The target is the N-acetylmuramoyl-L-alanine amidase Sle1 from Bacillota.

Target sequence: MGQNQVPCPSGRYWRVEAGDTLYFIALRVGTTVAELERLNPGVNPYNLQIGQVLCLPDEQPCPSGVYWQVAPGDTLYSIARATGTTVEKLLELNPHINPYNLQVGQNICLPG

Starting binder sequence: SEDERAARRFLRAVRRALRKARRKAKNKDGRDLRRGLRRGEQLVQSYKEHPRDRKRIANVAKQLFRQRMRKAGVDEEVIEELLEEFEEEVQ

Structure prediction before any mutation:
């Protein structure tokens, strides 16, 4: 599709830097690759260009401001047990995560 | 055991940090700091049972305490001192 930017409802943008992937960007901003693709029609996730500007979704605030950073081997179940909450609560607080594909470095919002 | 010693150290650190915070809080009703204490105490068993996660469990506790100390009106500089002391004690 064309080179013009789709209007960005959130007004939040990410400028691609060396080493960025759509996947890494999604992790850093707390969204999914699918959502970034929806907001940026025609983006090629395998060929991001340095300087390319991506529309981001609205920031989903973490009400508690408390996070768990995903490490190798983590699941939502293990995180819930380590932090004294439930998988159901974690899904409620993190509506965009894929519970079957947590990524190392991903921040999971916890209850307060 | 080593795990029980770690858990006792964590619990002592939790209690000390929030007791010191209570003395420094501008809000004297104590509600936020009691909630912080309860949440920190709820993490003791997880701290004992999940040795590979201890650093991250302690980091969760620090984040919880920061939020509760802020709501209780503890000055930011004091908050950071108390959290540094907490982390040193749990190591």
């Amino acid at each position: 599709m064309g080179q013009n930017q789709v209007p960005c409802p959130s007004g939040r943008y990410w400028r691609v830097e060396a080493g960025d992937t759509l996947y890494f960007i999604a992790l850093r901003v707390g969204t999914t690759v699918a959502e970034l693709e929806r907001l940026n029609p025609g983006v090629n996730p395998y060929n991001l260009q340095i300087g390319q500007v991506l529309c981001l979704p609205d920031e989903q605030p973490c009400p508690s401001g408390v996070y768990w950073q995903v490490a190798p081997g983590d699941t939502l179940y293990s995180i819930a047990r380590a932090t004294g909450t439930t998988v159901e609560k974690l899904l409620e607080l993190n509506p965009h995560i894929n519970p079957y594909n947590l990524q190392v470095g991903q921040n999971i919002c916890l209850p307060g | 055991s080593e795990d029980e010693r770690a858990a006792r150290r964590f619990l002592r650190a939790v209690r000390r940090a929030l007791r010191k915070a209570r003395r420094k809080a501008k809000n004297k009703d104590g509600r936020d700091l009691r909630r912080g204490l309860r949440r920190g105490e709820q993490l003791v068993q997880s701290y004992k049972e999940h040795p590979r996660d201890r650093k991250r469990i302690a980091n969760v506790a620090k984040q919880l305490f920061r939020q509760r100390m802020r709501k209780a009106g503890v000055d930011e500089e004091v908050i950071e001192e108390l959290l540094e002391e907490f982390e040193e004690e749990v190591q």

All structures and binding outcomes described here are computed predictions, and none comes from an experiment.

The first variant, V60M, leaves predicted binding about where it was. Val60, on the binder's third helix, rests against Trp68 and Leu110 of the target. Methionine keeps Leu110 but trades Trp68 for Thr83. Elsewhere, binder His50 and Asp53 pick up target Ala82, while binder Leu64 lets go of target Val66. The gains and losses seem to cancel, and the starting design remains the running best.

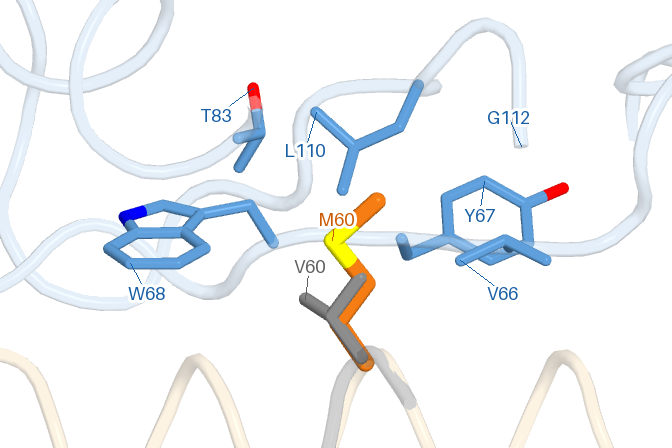
V60M, with the old side chain in gray, the new one in orange, and target residues including Trp68, Thr83 and Leu110 in blue. In every panel, a dashed line is a polar contact in that particular model; the description keeps to bonds found in a majority of the models.

R39H, on the second helix, gives a poorer predicted binder. In the starting design Arg39 only grazes target Thr83, Pro111 and Gly112, whereas histidine settles against Gly112, so the contacts alone do not explain the drop. Gly112 ends the target chain as modelled, and a long, positively charged side chain may suit that spot better than a short, mostly neutral ring.

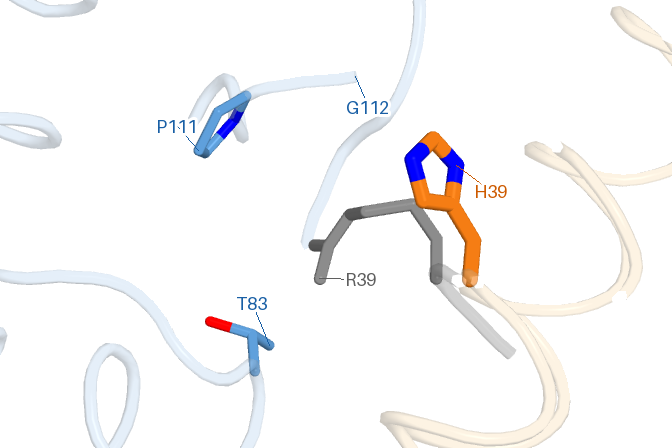
R39H beside target Thr83, Pro111 and Gly112.

With Q63R, on the third helix, predicted binding is weaker. Gln63 lies against target Val66 and hydrogen-bonds to the backbone of Tyr67 in the same strand. Arginine keeps the Val66 contact but loses the bond, which suggests that the glutamine amide has the length and geometry this strand needs. Binder Arg39 gains a bond to the backbone of target Thr83, but binder Ser46 loses its bond to target Ala82, and binder Arg56 comes away from target Ala71.

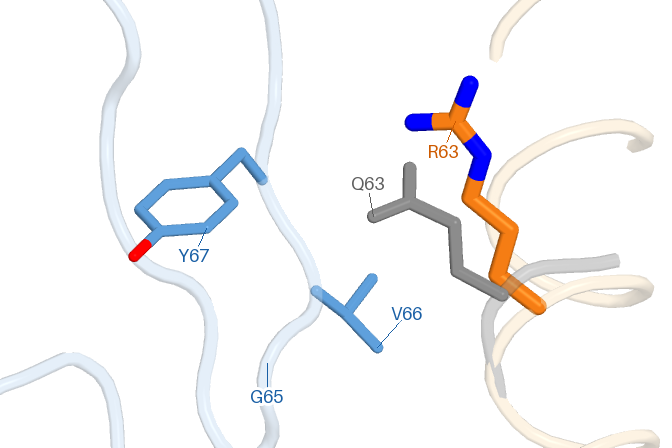
Q63R with target Gly65, Val66 and Tyr67.

The predicted effect of I57M is negative. Ile57, on the third helix, touches target Trp68 and Ala82, and methionine reaches the same residues. The visible cost is nearby, where binder Ser46 loses its hydrogen bond to the Ala82 backbone. Perhaps the stiffer, branched isoleucine also fills this space more snugly than a flexible methionine does.

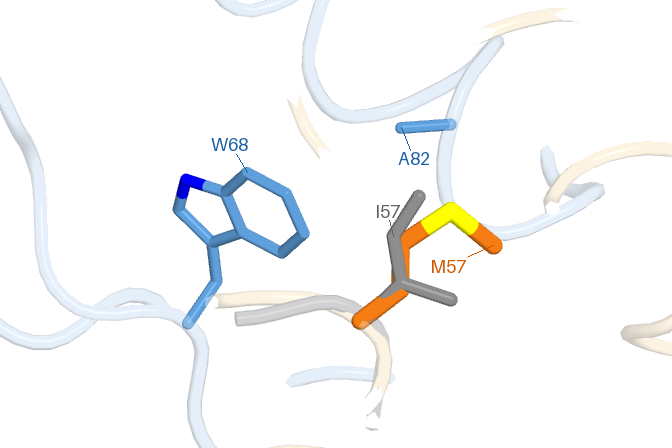
I57M next to target Trp68 and Ala82.

Q67L, farther along the third helix, is predicted to boost binding. Gln67 makes only glancing contact with target Ser64, Gly65 and Val66, while leucine sits against both Ser64 and Gly112. A nonpolar side chain can probably lie between these loop residues without the cost of stripping water from an amide. Binder Arg35 also gains a hydrogen bond to the Gly112 backbone, though binder Ser46 loses its bond to the backbone of target Arg81. This variant becomes the running best, and Leu67 is carried forward.

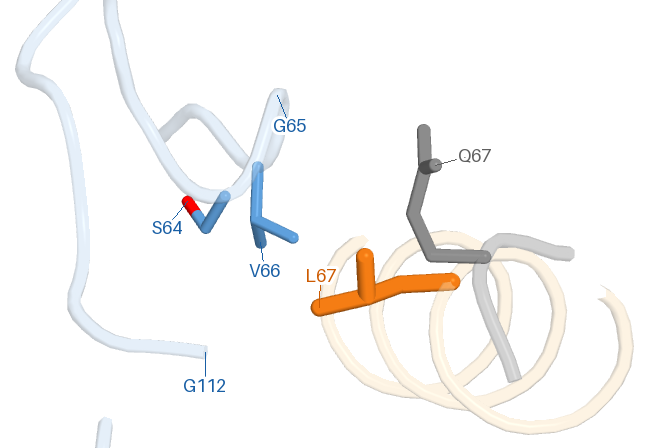
Q67L among target Ser64, Gly65, Val66 and Gly112.

R56I makes predicted binding much weaker. From the third helix, Arg56 leans on target Trp68, hydrogen-bonds to the backbone of Gln69 and forms a salt bridge with Asp74. Isoleucine preserves only the Trp68 contact, and nothing else at the interface shifts, so the polar interactions are the likely reason. The arginine may also offset the charge of binder Asp53, which lies close to target Asp74.

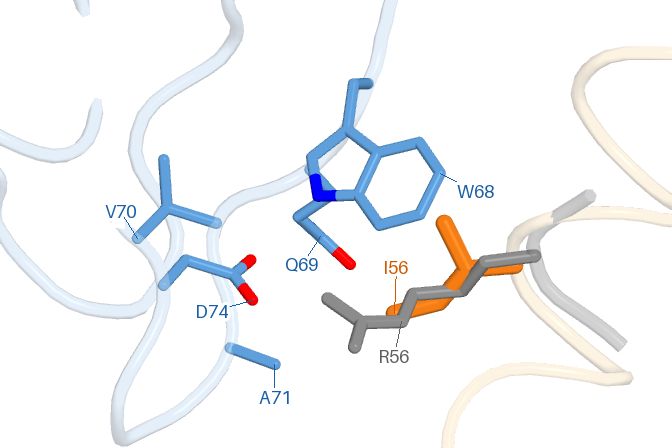
R56I with target Trp68, Gln69, Ala71 and Asp74.

On the second helix, L43A is predicted to diminish binding. Leu43 covers Thr83 at the end of a target helix, and alanine falls short of it, merely brushing Ala82. Binder Ser46 switches its backbone hydrogen bond from target Ala82 to Arg81, and binder Leu64 loses target Val66. The leucine's bulk appears to fill a gap and help seat the binder.

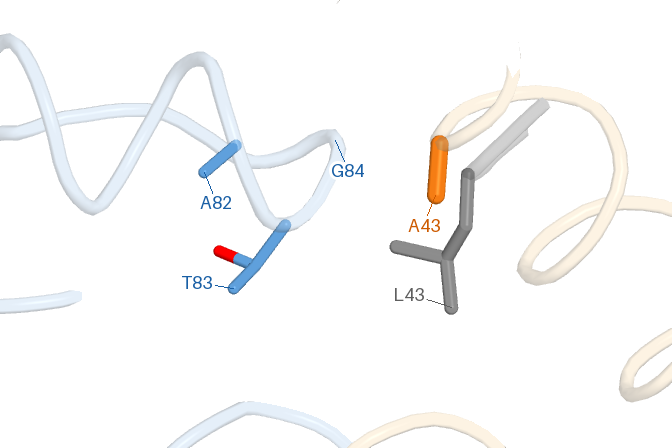
L43A near target Ala82, Thr83 and Gly84.

Q63R, now made in the design carrying Leu67, yields a far poorer predicted binder. Once again arginine stays against target Val66 and gives up the hydrogen bond to the Tyr67 backbone. This time no other contacts change, which strengthens the inference that the bond to the strand is what makes glutamine valuable. The contacts do not show why the penalty is larger here.

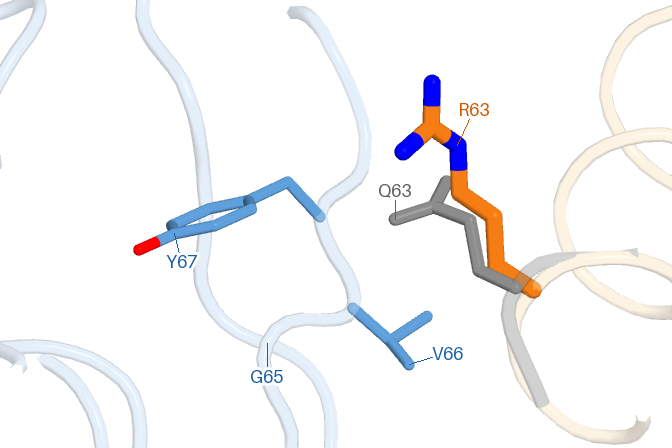
Q63R in the Leu67 design, with target Gly65, Val66 and Tyr67.

R39M has a negative predicted effect. In the running best, Arg39 is more engaged than it was at the start: it lies against target Gly112 and hydrogen-bonds to the backbone of Thr83, Pro111 and Gly112. Methionine retains the Gly112 contact but has no donor for those bonds. New backbone bonds from binder Ser46 to target Arg81 and from binder Arg68 to target Gly112 evidently do not make up the difference.

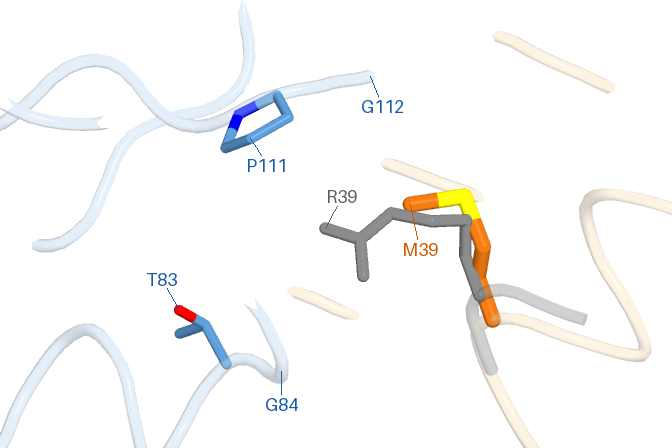
R39M with target Thr83, Gly84, Pro111 and Gly112.

Predicted binding is also weaker with R39K. Lysine keeps the positive charge, yet it makes none of the arginine's backbone hydrogen bonds and only skims target Gly112. Taken with histidine and methionine, this suggests that neither charge nor simple contact is enough. The site seems to favor the reach of arginine and its broad guanidinium group, which can address neighboring backbone oxygens together.

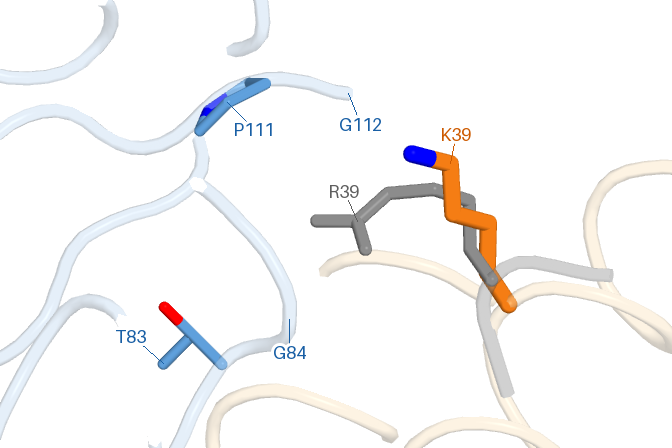
R39K alongside target Thr83, Gly84, Pro111 and Gly112.

The L67I variant is a poorer predicted binder than the running best. Where leucine spans target Ser64 and Gly112, isoleucine meets Gly65 instead. Binder Arg35 loses its hydrogen bond to Gly112, although binder His50 gains a contact with target Arg81. The two side chains are equal in size and similarly nonpolar, so shape is the likely issue: branching next to the backbone puts the bulk in a different place.

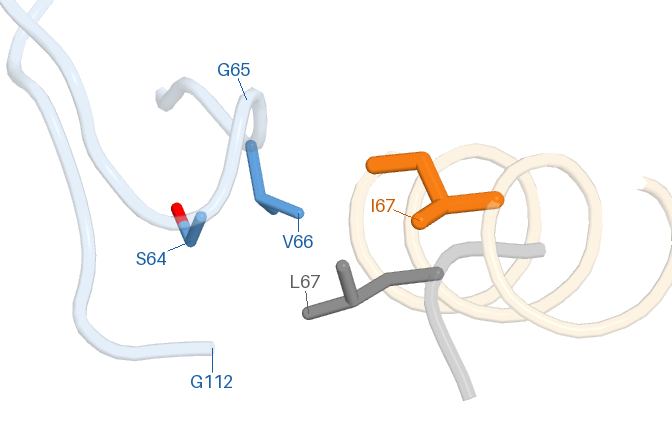
L67I among target Ser64, Gly65, Val66 and Gly112.

R68T, on the third helix, is predicted to diminish binding sharply. Binder Arg68 has only a marginal contact with target Gly112, and threonine has no lasting contact at all, a change too small to explain the result directly. The neighbors change more. Binder Arg35 loses its hydrogen bond to Gly112, binder Leu64 leaves that same residue, and Leu67 slides from target Ser64 to Gly65. Arg68 may help organize this corner through its charge, or the branched threonine may sit poorly in the helix.

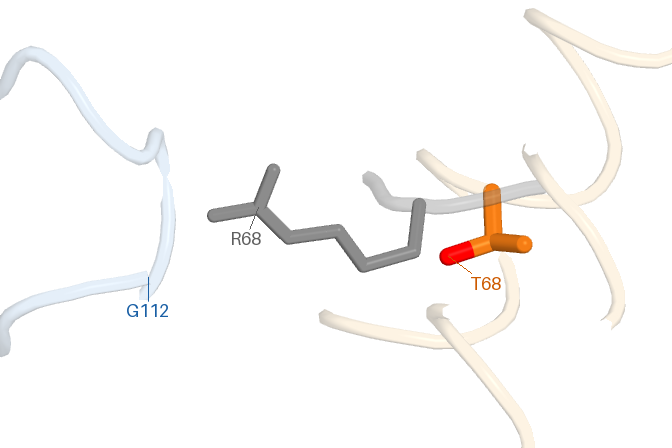
R68T and target Gly112.

L43F weakens predicted binding. Phenylalanine lies against target Thr83 just as leucine does, but binder Leu64 loses touch with target Val66, as it did with L43A. Since both a smaller and a larger side chain fare worse, position 43 may act as a spacer, with leucine giving the best fit of the three.

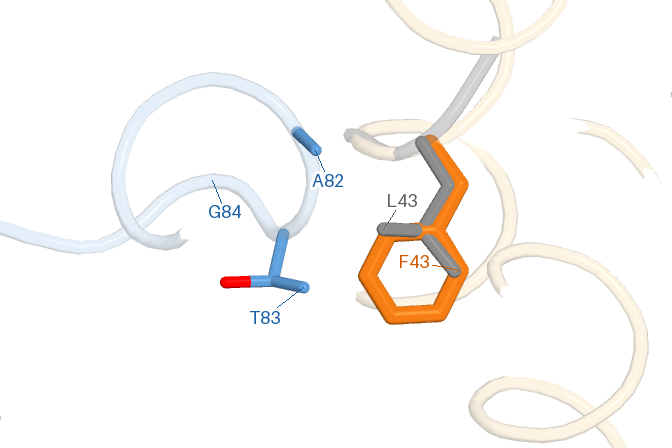
L43F near target Ala82, Thr83 and Gly84.

For L67S, the predicted effect is negative. Serine hardly reaches target Ser64 and no longer meets Gly112. The hydrogen bond from binder Arg35 to Gly112 disappears, and binder Ser46 regains its bond to target Arg81, reversing the changes that came with Q67L. Glutamine, isoleucine and serine all trail leucine here, consistent with a need for a nonpolar side chain shaped to bridge Ser64 and Gly112.

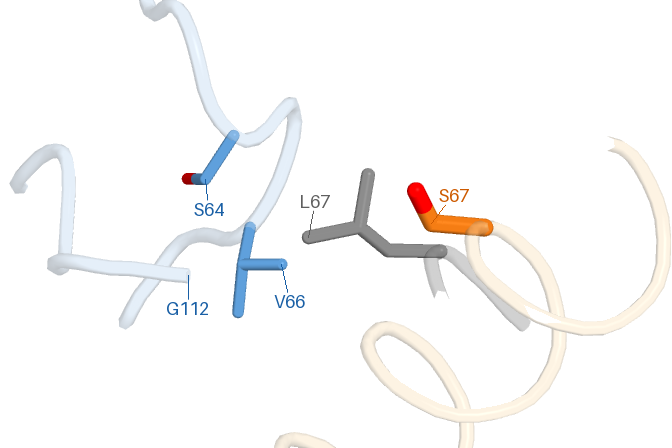
L67S with target Ser64, Val66 and Gly112.

With S46G, on the second helix, predicted binding is stronger. Ser46 touches target Ala82 and hydrogen-bonds to its backbone, while glycine has only faint contact with Arg81 and Ala82. In exchange, His50 in the adjoining binder loop comes to rest on Ala82. Removing the side chain may let this part of the binder settle more comfortably against the target helix, and a serine hydrogen bond that competes with water may be worth little. The variant becomes the running best, carrying both Gly46 and Leu67.

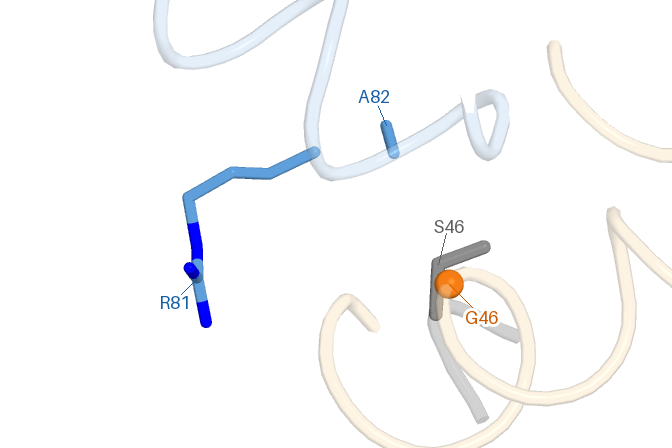
S46G opposite target Arg81 and Ala82.

V60I has a strongly negative predicted effect. Isoleucine keeps the valine's contacts with target Trp68 and Leu110 and adds Val66, and binder Arg39 gains a hydrogen bond to the backbone of target Thr83. The contacts therefore do not account for the loss. One possibility is that extra bulk on a rigid, branched side chain crowds the center of the interface, whereas the flexible methionine, tolerated in the starting design, can bend away. Val60 stays.

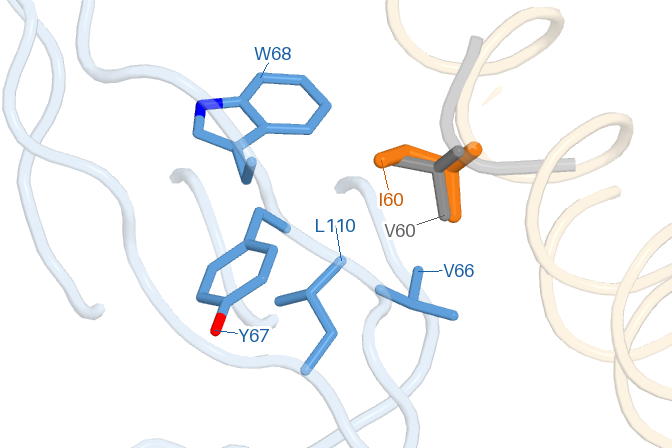
V60I with target Val66, Tyr67, Trp68 and Leu110.

The best design overall carries Q67L and S46G, and it is a far better predicted binder than the starting design.

Final binder sequence: SEDERAARRFLRAVRRALRKARRKAKNKDGRDLRRGLRRGEQLVQGYKEHPRDRKRIANVAKQLFRLRMRKAGVDEEVIEELLEEFEEEVQ

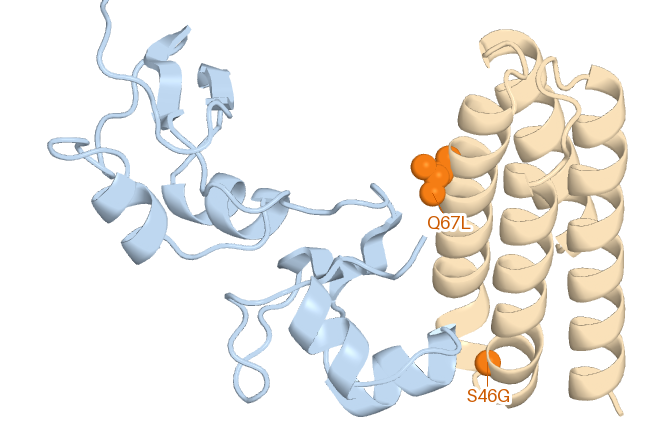
The whole final complex, with the target in pale blue, the binder in pale orange, and the S46G and Q67L positions as orange spheres.

The predictions favor a binder that lays a helix along the target strand containing Val66 and Trp68, with closely fitted nonpolar side chains at the center. Binder Ile57 meets target Trp68 and Ala82, binder Val60 meets Trp68 and Leu110, and Leu43 on the neighboring helix covers target Thr83. At one edge, leucine is preferred at binder position 67, bridging target Ser64 and Gly112 with binder Leu64 alongside. Opposite target Arg81 and Ala82, glycine is preferred to serine at position 46, apparently making room for binder His50 to reach the target.

Around that center, the favored polar residues are largely those that reach the target's backbone. Binder Gln63 bonds to target Tyr67, binder Arg39 to target Pro111 and Gly112, and binder Arg56 to target Gln69 while also pairing with Asp74. Binder Arg68 is worth keeping despite its scant direct contact. The final model also shows a salt bridge from binder Glu49 to target Arg81, and binder Asp53 against target Trp68 near the like-charged Asp74, but no variant tests either position.

The predictions argue against replacing the arginines at 39, 56 and 68 or the glutamine at 63, and at 39 even lysine falls short. They also disfavor a much smaller or larger residue at 43, methionine at 57, isoleucine at 60 or 67, and the polar glutamine or serine at 67. Against this target, the shape and reach of a side chain appear to matter more than added bulk or extra contacts.